# Antibody Fv variants against the copper resistance protein NlpE

Target, NlpE from Gammaproteobacteria: MSGYRLATTLMMTLLISACATVEPEPAPKQYGTWSGTLPCADCAGIETRLTLFAQPRTYVLEEAYKGKPEPIEHSGTWSLLPPENAMDLGRIVLTNEKGTVDRQFRRLPEGGLKMLGKDGKDIRSELNYTLERKRISD

Starting Fv, with each chain numbered sequentially: VH: EVQLVESGGGLVQPGGSLRLSCAASGFNFEAAAIHWVRQAPGKGLEWVASIEYVFGDTYYADSVKGRFTISADTSKNTAYLQMNSLRAEDTAVYYCARSPIDGGIPRYYLDYWGQGTLVTVSS VL: DIQMTQSPSSLSASVGDRVTITCRASQSISSKLAWYQQKPGKAPKLLIYSASSLQSGVPSRFSGSRSGTDFTLTISSLQPEDFATYYCQQSYSYPWTFGQGTKVEIK

The predicted pose of the binder on its target:
Amino acid sequence: MSGYRLATTLMMTLLISACATVEPEPAPKQYGTWSGTLPCADCAGIETRLTLFAQPRTYVLEEAYKGKPEPIEHSGTWSLLPPENAMDLGRIVLTNEKGTVDRQFRRLPEGGLKMLGKDGKDIRSELNYTLERKRISD
Amino acid sequence: EVQLVESGGGLVQPGGSLRLSCAASGFNFEAAAIHWVRQAPGKGLEWVASIEYVFGDTYYADSVKGRFTISADTSKNTAYLQMNSLRAEDTAVYYCARSPIDGGIPRYYLDYWGQGTLVTVSS
Amino acid sequence: DIQMTQSPSSLSASVGDRVTITCRASQSISSKLAWYQQKPGKAPKLLIYSASSLQSGVPSRFSGSRSGTDFTLTISSLQPEDFATYYCQQSYSYPWTFGQGTKVEIK
């Protein structure tokens, strides 16, 4: 009786342990996706897609040069800098895995992101440096 | 084809002025930075000035700051170097060169160069 | 300012030789280094950018590498048309600075 119960308990324990698989971590929630075609000196444009995630705040930036076969991917963390005045909606700052600022964007009222220069100021150009907000399942 | 063509070099007395032009073709001018690099006779390369985003950000070597002004005219796809208060040590071949600004990110390598224009400053 | 110390100042080599030119930055510049070739009476030509990326149209016998602040341009099999002066340039920050140059002479 006890040996049979001990063997059954051990088998049930082993079966429970074997069935207790590690559940995958939930995928990070997307904060948003933006896309657009940014200027290129020697090509028709760079198809650019930025995906921001929450908790933790990470990003994936994909760049595909028109006429080149392989996209380039960048990743790291992002932060939101607060408005500097009443007309400012804040800035999104991308920081790469080396801790260096990768890109900065000004938030726009319609939900877009306008790319900023290396000093965090507006790019002085007639070319379009705005990424448009996209649906998450775009 | 990408081309950069310098002009405006010549002989000038110390204290004089010249304006160099860099006519560009074959690329999206506003998606590039333009740089002036000089080379004195028998010497190496020396960066002089740069303009990024064609309308705004300008940078100068200390040796020319306050005397030289870089500018651009996007309607003519042309950059300029206004050189004032010229000195004998400014004697050099002046090259214009570009670097691409891809996706708003300046790449600071000089992938195309003009053939240069000679500036001689002497009495 | 970031100083670029290039060596040797000159070298002589035979066609087919492996040639190595070095350039040292006075501080970390990441991989932001370019190599240029200049032939007498001509403008410089970009060979290598970002330390190791080969510019389009440049023969594959040219290569670049990085070890810390030390950068190397290698010509795997020297050709007669490789007679030139070679310059490195840091592309990390203003002011842009060049090495002093290396003159390569073909025996």
């Amino acid at each position: 009786m006890s040996g049979y119960r001990l063997a059954t308990t051990l088998m049930m324990t082993l079966l429970i342990s074997a069935c207790a698989t590690v559940e995958p971590e939930p995928a990070p929630k997307q904060y948003g996706t933006w896309s657009g075609t940014l200027p290129c000196a020697d090509c028709a444009g760079i198809e650019t897609r930025l995906t921001l995630f929450a908790q933790p705040r990470t990003y994936v930036l994909e760049e595909a040069y028109k006429g080149k076969p392989e996209p380039i991917e960048h990743s790291g963390t992002w932060s939101l800098l607060p408005p500097e005045n009443a007309m400012d909606l804040g800035r999104i700052v991308l920081t790469n895995e080396k801790g260096t600022v990768d890109r900065q964007f000004r938030r726009l009222p319609e939900g877009g992101l306008k790319m900023l220069g290396k000093d965090g100021k507006d790019i002085r150009s007639e070319l379009n440096y705005t990424l448009e907000r996209k649906r998450i399942s775009d | 084809e990408v081309q950069l063509v310098e002009s405006g070099g010549g002989l000038v007395q110390p204290g004089g002025s010249l304006r160099l032009s860099c006519a560009a073709s074959g690329f999206n001018f506003e998606a590039a930075a333009i740089h002036w690099v000089r080379q004195a006779p028998g010497k190496g390369l020396e960066w002089v000035a740069s303009i990024e985003y064609v309308f705004g950000d300008t940078y100068y070597a200390d040796s020319v700051k306050g005397r030289f002004t870089i500018s651009a005219d996007t309607s003519k796809n042309t950059a300029y170097l206004q050189m004032n208060s010229l000195r004998a040590e400014d004697t050099a071949v002046y090259y214009c060169a570009r670097s691409p600004i891809d996706g708003g990110i300046p790449r600071y390598y000089l992938d195309y160069w003009g053939q240069g224009t000679l500036v001689t400053v002497s009495s | 300012d970031i100083q670029m110390t290039q060596s040797p100042s000159s070298l002589s080599a035979s066609v087919g030789d492996r040639v190595t030119i070095t350039c040292r930055a006075s501080q970390s510049i990441s991989s932001k280094l370019a190599w240029y070739q200049q032939k007498p009476g001509k403008a410089p030509k970009l060979l290598i950018y970002s330390a190791s990326s080969l510019q389009s149209g440049v023969p594959s016998r040219f290569s670049g590498s990085r070890s810390g602040t030390d950068f190397t341009l290698t010509i795997s099999s020297l050709q007669p048309e490789d007679f030139a002066t070679y310059y490195c340039q840091q592309s990390y920050s203003y002011p842009w600075t060049f090495g002093q140059g290396t003159k390569v002479e073909i025996k």

All structures and binding effects here are computational predictions, and none was measured experimentally.

## CDR-H1, CDR-H2 and the neighbouring CDR-H3

Heavy A31L and I105K together increased the binder's predicted affinity and became the baseline. In CDR-H1, alanine had touched only target A41, whereas leucine also reached P39 and L127, a nonpolar patch suited to its longer side chain. In CDR-H3, isoleucine had packed against target R103 and M115. Lysine stayed against R103, despite their like charges, and formed a salt bridge with target D102. Heavy E30 gained a hydrogen bond to target S125, while heavy N28 lost its hold on A41. Either substitution could have supplied the benefit.

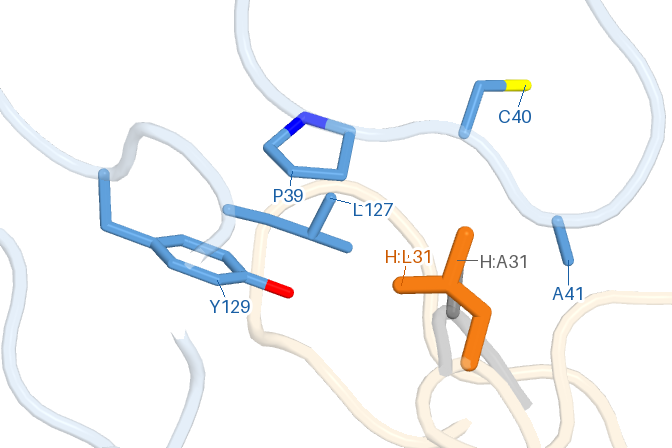
Heavy A31L beside target P39, A41 and L127, with the old side chain gray, the new one orange and target residues blue. Each close-up shows one of several predicted models, with close polar atoms joined by dashes; the discussion ignores those that don't recur across predictions.

In the heavy Y53N and Y108Q variant, predicted binding was weaker than in the baseline. Y53 in CDR-H2 had hydrogen-bonded through its backbone to target R124, and Y108 in CDR-H3 had bonded to target K118. Neither replacement kept a steady contact, and the salt bridge from heavy K105 also disappeared. Since asparagine has the same backbone atoms, the ring at 53 may have helped position the loop.

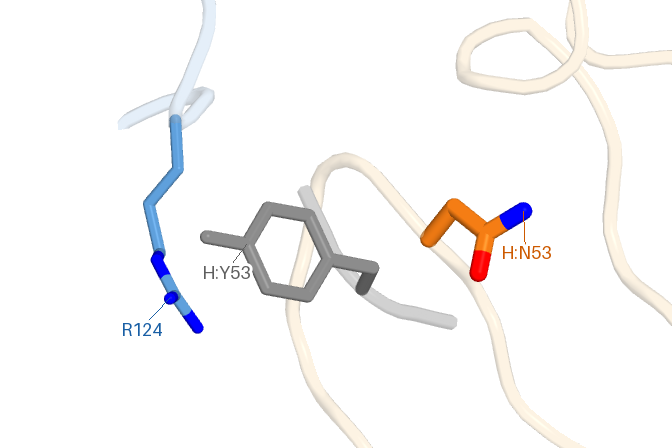
Heavy Y53N with target R124.

Heavy Y53T with F55Y was a large predicted setback. Tyrosine at 55 in CDR-H2 packed against target G117 and I123 just as phenylalanine had, but threonine at 53 lost the bond to target R124. The backbone pairing of heavy V54 with R124 went too, as did the salt bridge from heavy E52 to target K118, suggesting a disturbance across the loop.

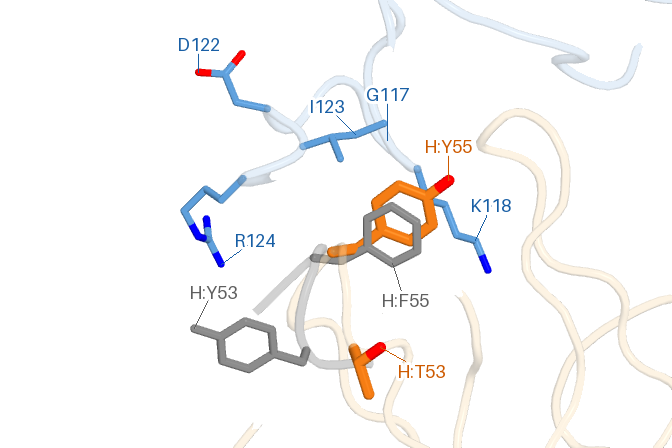
Heavy F55Y and Y53T near target G117, I123 and R124.

Combining heavy L31V and Y53W lowered predicted affinity. The shorter valine touched target C40 and A41 but no longer reached P39 or L127. Tryptophan preserved the backbone bond to target R124 and added packing against it. The contacts thus pointed to lost reach at 31, although a cost from the larger ring could not be excluded.

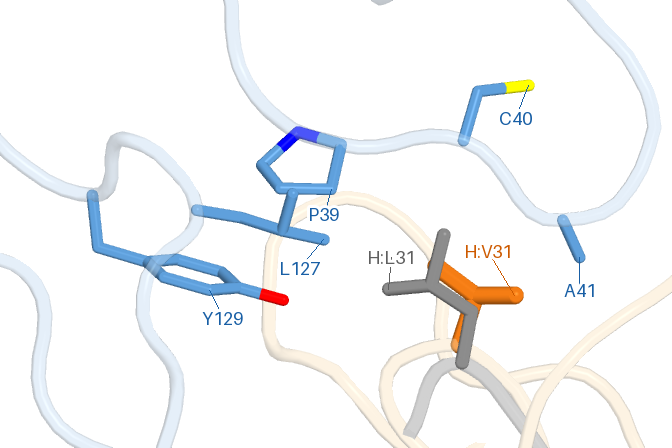
Heavy L31V beside target P39, C40, A41 and L127.

With heavy F55W and R98G, modelled binding was far weaker, and the Fv could not be placed reliably on the target. F55 had rested on target G117 and I123, and R98 at the base of CDR-H3 had formed a salt bridge with target D42. Glycine removed that charge and may have loosened the loop, while tryptophan may have been too large for its site.

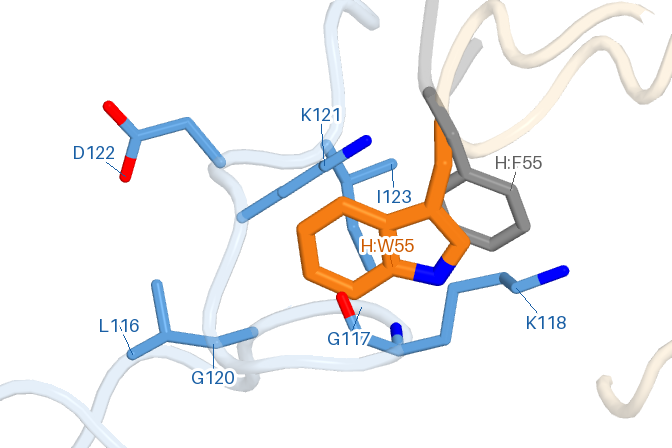
Heavy F55W near target G117 and I123, with the variant laid onto the earlier design's pose.

The prediction for heavy E30Q with I101D was a severe setback, again without a dependable binding geometry. E30 in CDR-H1 had packed against and hydrogen-bonded to target S125, while I101 in CDR-H3 had only grazed target A41. Glutamine can still form hydrogen bonds but lacks the charge. Aspartate put a charge near a nonpolar residue and not far from target D42, which may have been unfavorable.

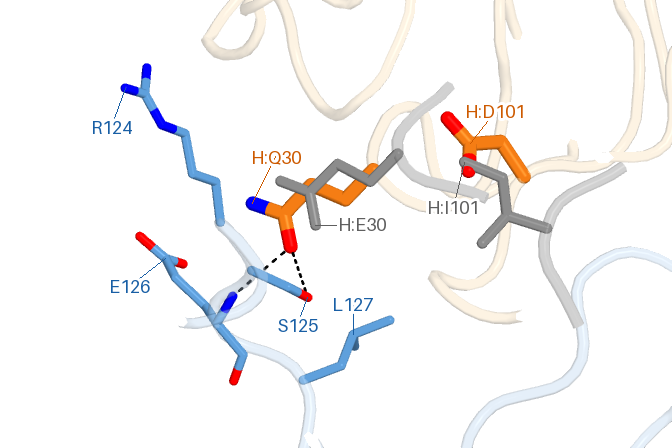
Heavy E30Q and I101D, with target R124, S125, E126 and L127.

The heavy Y53L and V54L substitutions sharply reduced predicted affinity. Leucine at 53 lost the bond to target R124. Leucine at 54 kept valine's backbone pairing with R124 and its packing on target I123, and also reached Y129. New hydrogen bonds linked heavy N28 to target A41 and heavy R107 to target Y65. The contacts alone did not explain so large a decline.

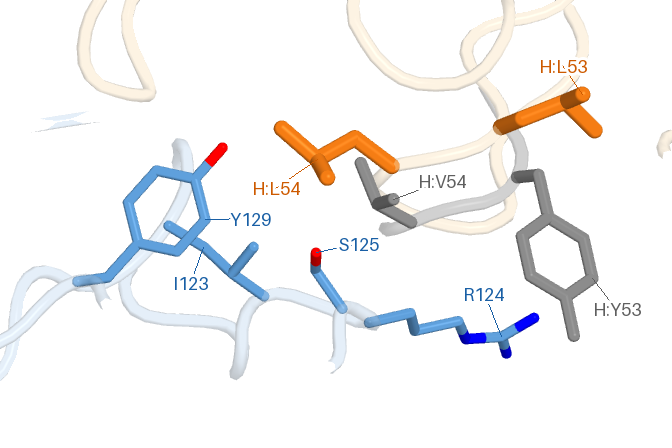
Heavy V54L and Y53L beside target I123, R124 and Y129.

The heavy Y53N and D57L variant was predicted to bind much more weakly than the baseline, and its position on the target was uncertain. Besides replacing the tyrosine at target R124, it removed the carboxylate in CDR-H2 that had formed a salt bridge with target K121. Leucine offers nothing to a lysine's charge, so it probably suited this basic loop poorly.

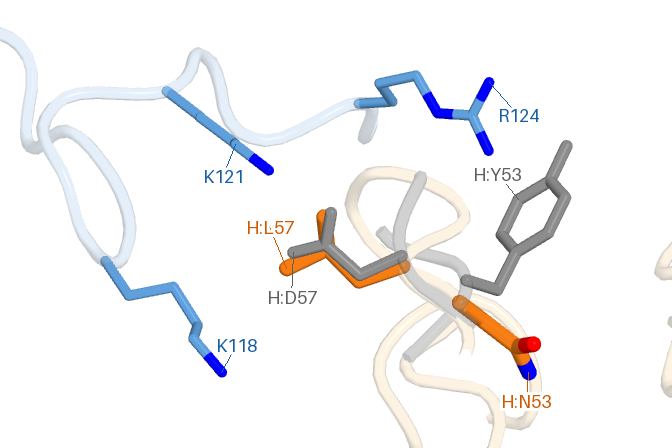
Heavy D57L and Y53N near target K118, K121 and R124, with the variant laid onto the earlier design's pose.

Heavy N28L with L31F amounted to a major predicted setback. In CDR-H1, N28 had only brushed target L127, and leucine there made no lasting contact. Phenylalanine at 31 kept the packing on target P39, A41 and L127 and added C40. These contacts did not account for the result, though the rigid ring may have fitted awkwardly or the loop may have depended on its asparagine.

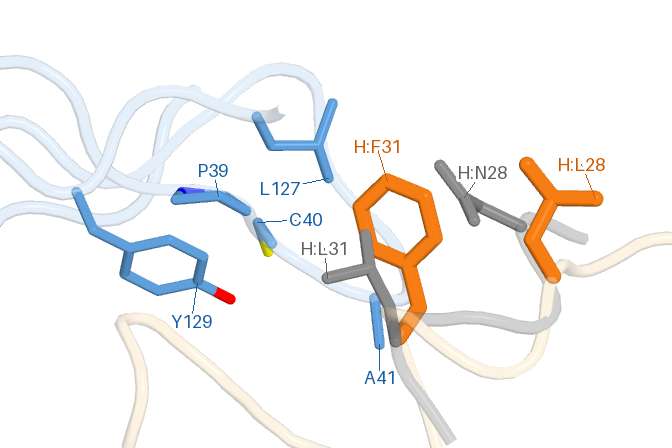
Heavy L31F and N28L beside target P39, C40, A41 and L127.

## CDR-L1, CDR-H3 and the target's lysines

Heavy R107K and light S30D raised predicted affinity, and both were carried into the baseline. Lysine at 107 in CDR-H3 remained as marginal against target Y65 as arginine had been. In CDR-L1, serine had made no steady contact, but aspartate formed a salt bridge with target K98. Heavy D102 also gained packing on target I46. The new charge pair may have contributed, although its effect was not isolated.

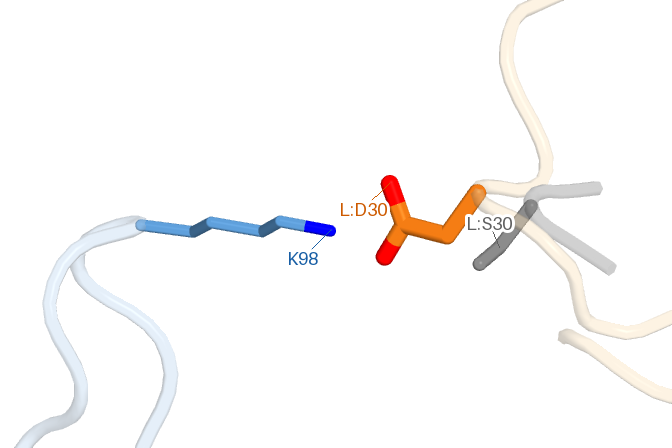
Light S30D with target K98.

In the heavy G103W and light D30S variant, computed binding was far weaker, with no well-defined complex. The reversion to serine removed the charge facing target K98, but earlier designs had docked with serine there. That made tryptophan the likelier problem. G103 in CDR-H3 had paired its backbone with that of target P39, a close approach that probably left little room for a bulky side chain.

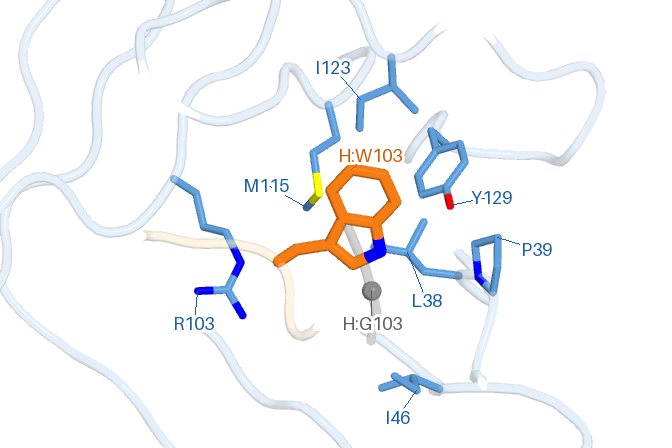
Heavy G103W among target L38, P39, I46 and M115, with the variant laid onto the earlier design's pose.

Heavy E52S with Y108E was a predicted improvement and became the new baseline. E52 in CDR-H2 and Y108 in CDR-H3 had by then been only loosely in touch with target K118, and neither replacement contacted the target steadily. Heavy Y53 regained its backbone bond to target R124, which had lapsed in the previous baseline, and also packed against that residue. The benefit may have been indirect, with smaller side chains letting CDR-H2 settle.

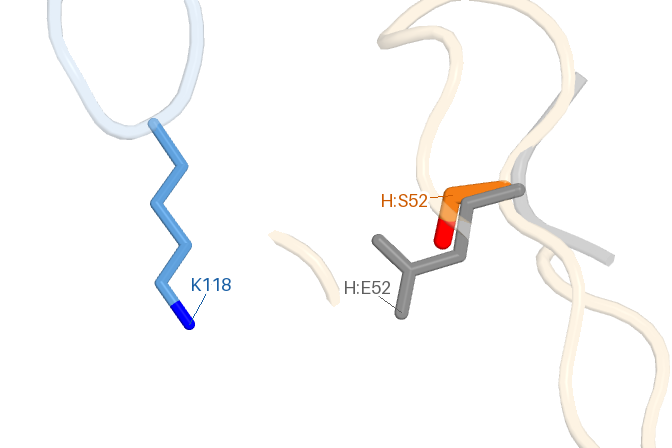
Heavy E52S with target K118.

## Backbone contacts of CDR-H3 and CDR-H2

Heavy D102F and G103Y greatly decreased predicted affinity and left no trustworthy pose. Heavy D102 had hydrogen-bonded to target Y65 and the backbone of A41, while packing on I46 and Y65. Heavy G103 had used its backbone to bond with target P39 and R103. Phenylalanine cannot replace the carboxylate's hydrogen bonds, and adjacent rings probably crowded this closely fitted turn.

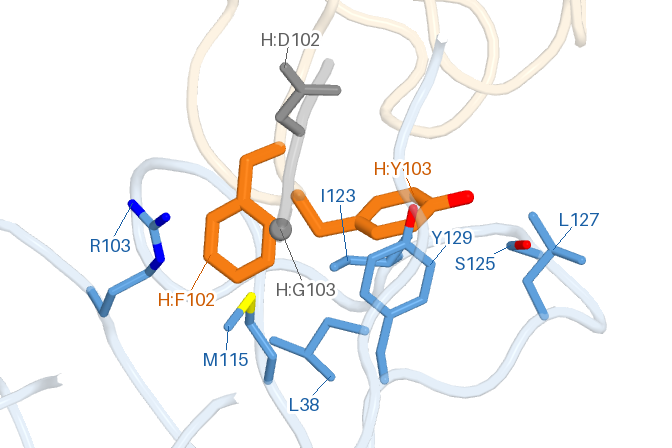
Heavy G103Y and D102F near target L38, R103, M115 and Y129, with the variant laid onto the earlier design's pose.

With heavy V54I and light D30Q, predicted binding was about as strong as in the baseline, which was retained. Isoleucine, β-branched like valine, preserved the packing on target I123 and R124 and the backbone pairing with R124. Glutamine still lay against target K98 but gave up the salt bridge. That charge pair therefore appeared dispensable, unless isoleucine offset its loss.

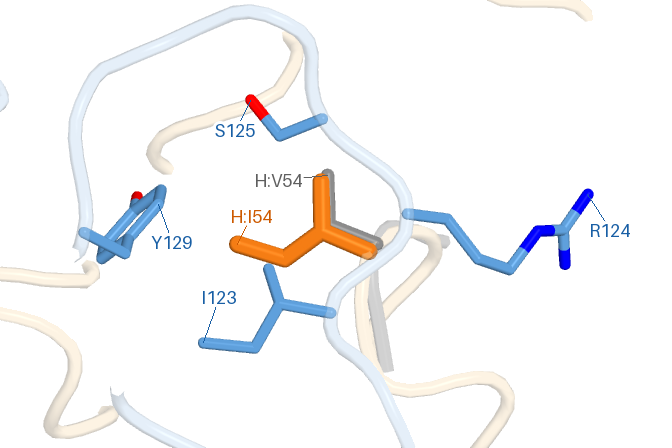
Heavy V54I beside target I123, R124 and Y129.

Heavy G56F with I101A produced a large predicted setback, and the docking became unreliable. G56 in CDR-H2 had lightly touched target K121 and R124, and I101 in CDR-H3 had skimmed target P39 and A41. Such slight contacts explained little. Glycine may have allowed a tight turn, and isoleucine may have supported the shape of its loop.

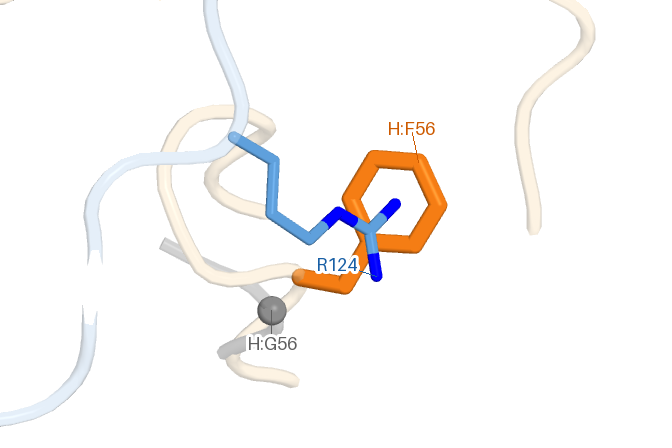
Heavy G56F near target R124, with the variant laid onto the earlier design's pose.

The heavy Y53V and D57E pair lowered predicted affinity. Valine lost tyrosine's packing and backbone bond at target R124, and neighbouring heavy V54 lost its contacts with I123 and R124. Glutamate kept the negative charge at 57, but traded the salt bridge with target K121 for packing and a hydrogen bond to the backbone of K118. CDR-H2 seemed to have shifted, and a new bond from heavy K107 to target Y65 did not compensate.

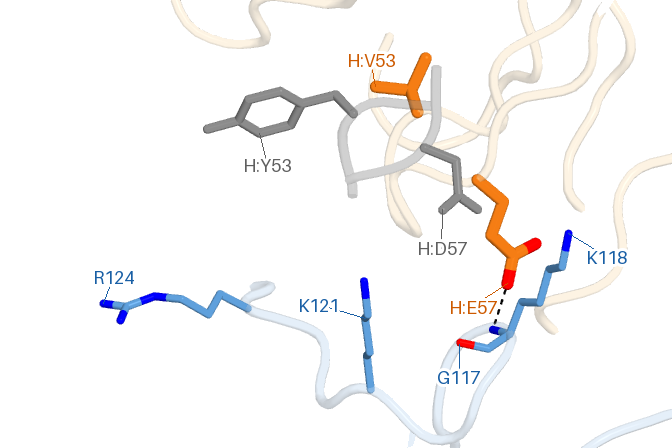
Heavy D57E and Y53V near target K118, K121 and R124.

For heavy Y53L with G103W, modelled binding was much weaker than in the baseline, and no convincing pose emerged. The substitutions removed the ring that had packed on target R124 and added bulk where glycine had bonded to target P39 and R103. Each had also appeared in an earlier variant that fared badly, but neither was tested alone.

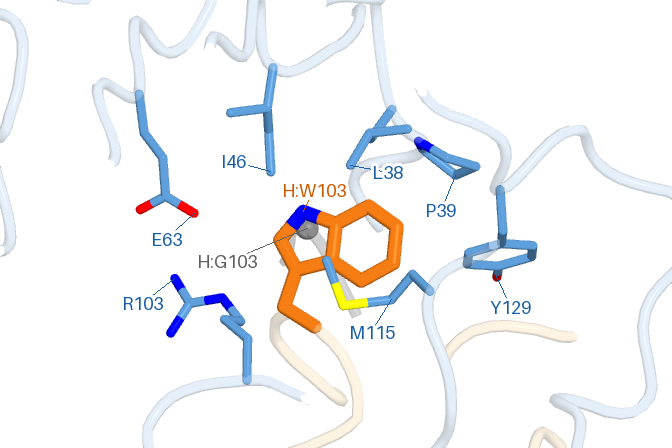
Heavy G103W among target L38, P39, I46, R103 and M115.

## The whole interface

The best design carried heavy A31L, E52S, I105K, R107K and Y108E, together with light S30D. It was predicted to bind far better than the starting Fv, with a confidently modelled interface.

Its sequence was: VH: EVQLVESGGGLVQPGGSLRLSCAASGFNFELAAIHWVRQAPGKGLEWVASISYVFGDTYYADSVKGRFTISADTSKNTAYLQMNSLRAEDTAVYYCARSPIDGGKPKEYLDYWGQGTLVTVSS VL: DIQMTQSPSSLSASVGDRVTITCRASQSIDSKLAWYQQKPGKAPKLLIYSASSLQSGVPSRFSGSRSGTDFTLTISSLQPEDFATYYCQQSYSYPWTFGQGTKVEIK

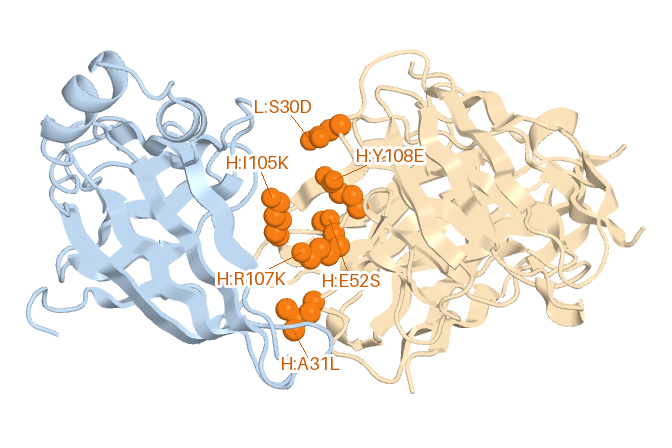
The whole final complex, with the target pale blue, the binder pale orange and side chains that differ from the start shown as orange spheres.

Because substitutions came in pairs, the preferences at single positions remained inferences. Around target P39 and A41, the predictions favored a medium-sized aliphatic residue at heavy 31, with leucine also reaching L127. They favored keeping heavy D102 for its hydrogen bonds to target A41 and Y65, and heavy G103 for a close backbone approach.

Along target I123 and R124, the predictions favored tyrosine at heavy 53, valine or isoleucine at 54, and phenylalanine at 55. Every variant that replaced Y53 fared worse, and only tryptophan was seen to preserve its backbone bond.

Polar contacts surrounded these patches: heavy E30 with target S125, heavy D57 with target K121, heavy Y59 with target K118, heavy R98 with target D42, and heavy K105 with target D102. Light 30, facing target K98, appeared to accept either aspartate or glutamine, and heavy 52 and 108 needed no direct contact.

The predictions argued against rings at heavy 56, 102 and 103, replacing heavy I101, and removing the charges at heavy 30, 57 and 98. Preserving the backbone contacts of CDR-H2 and CDR-H3 appeared to matter more than adding bulk.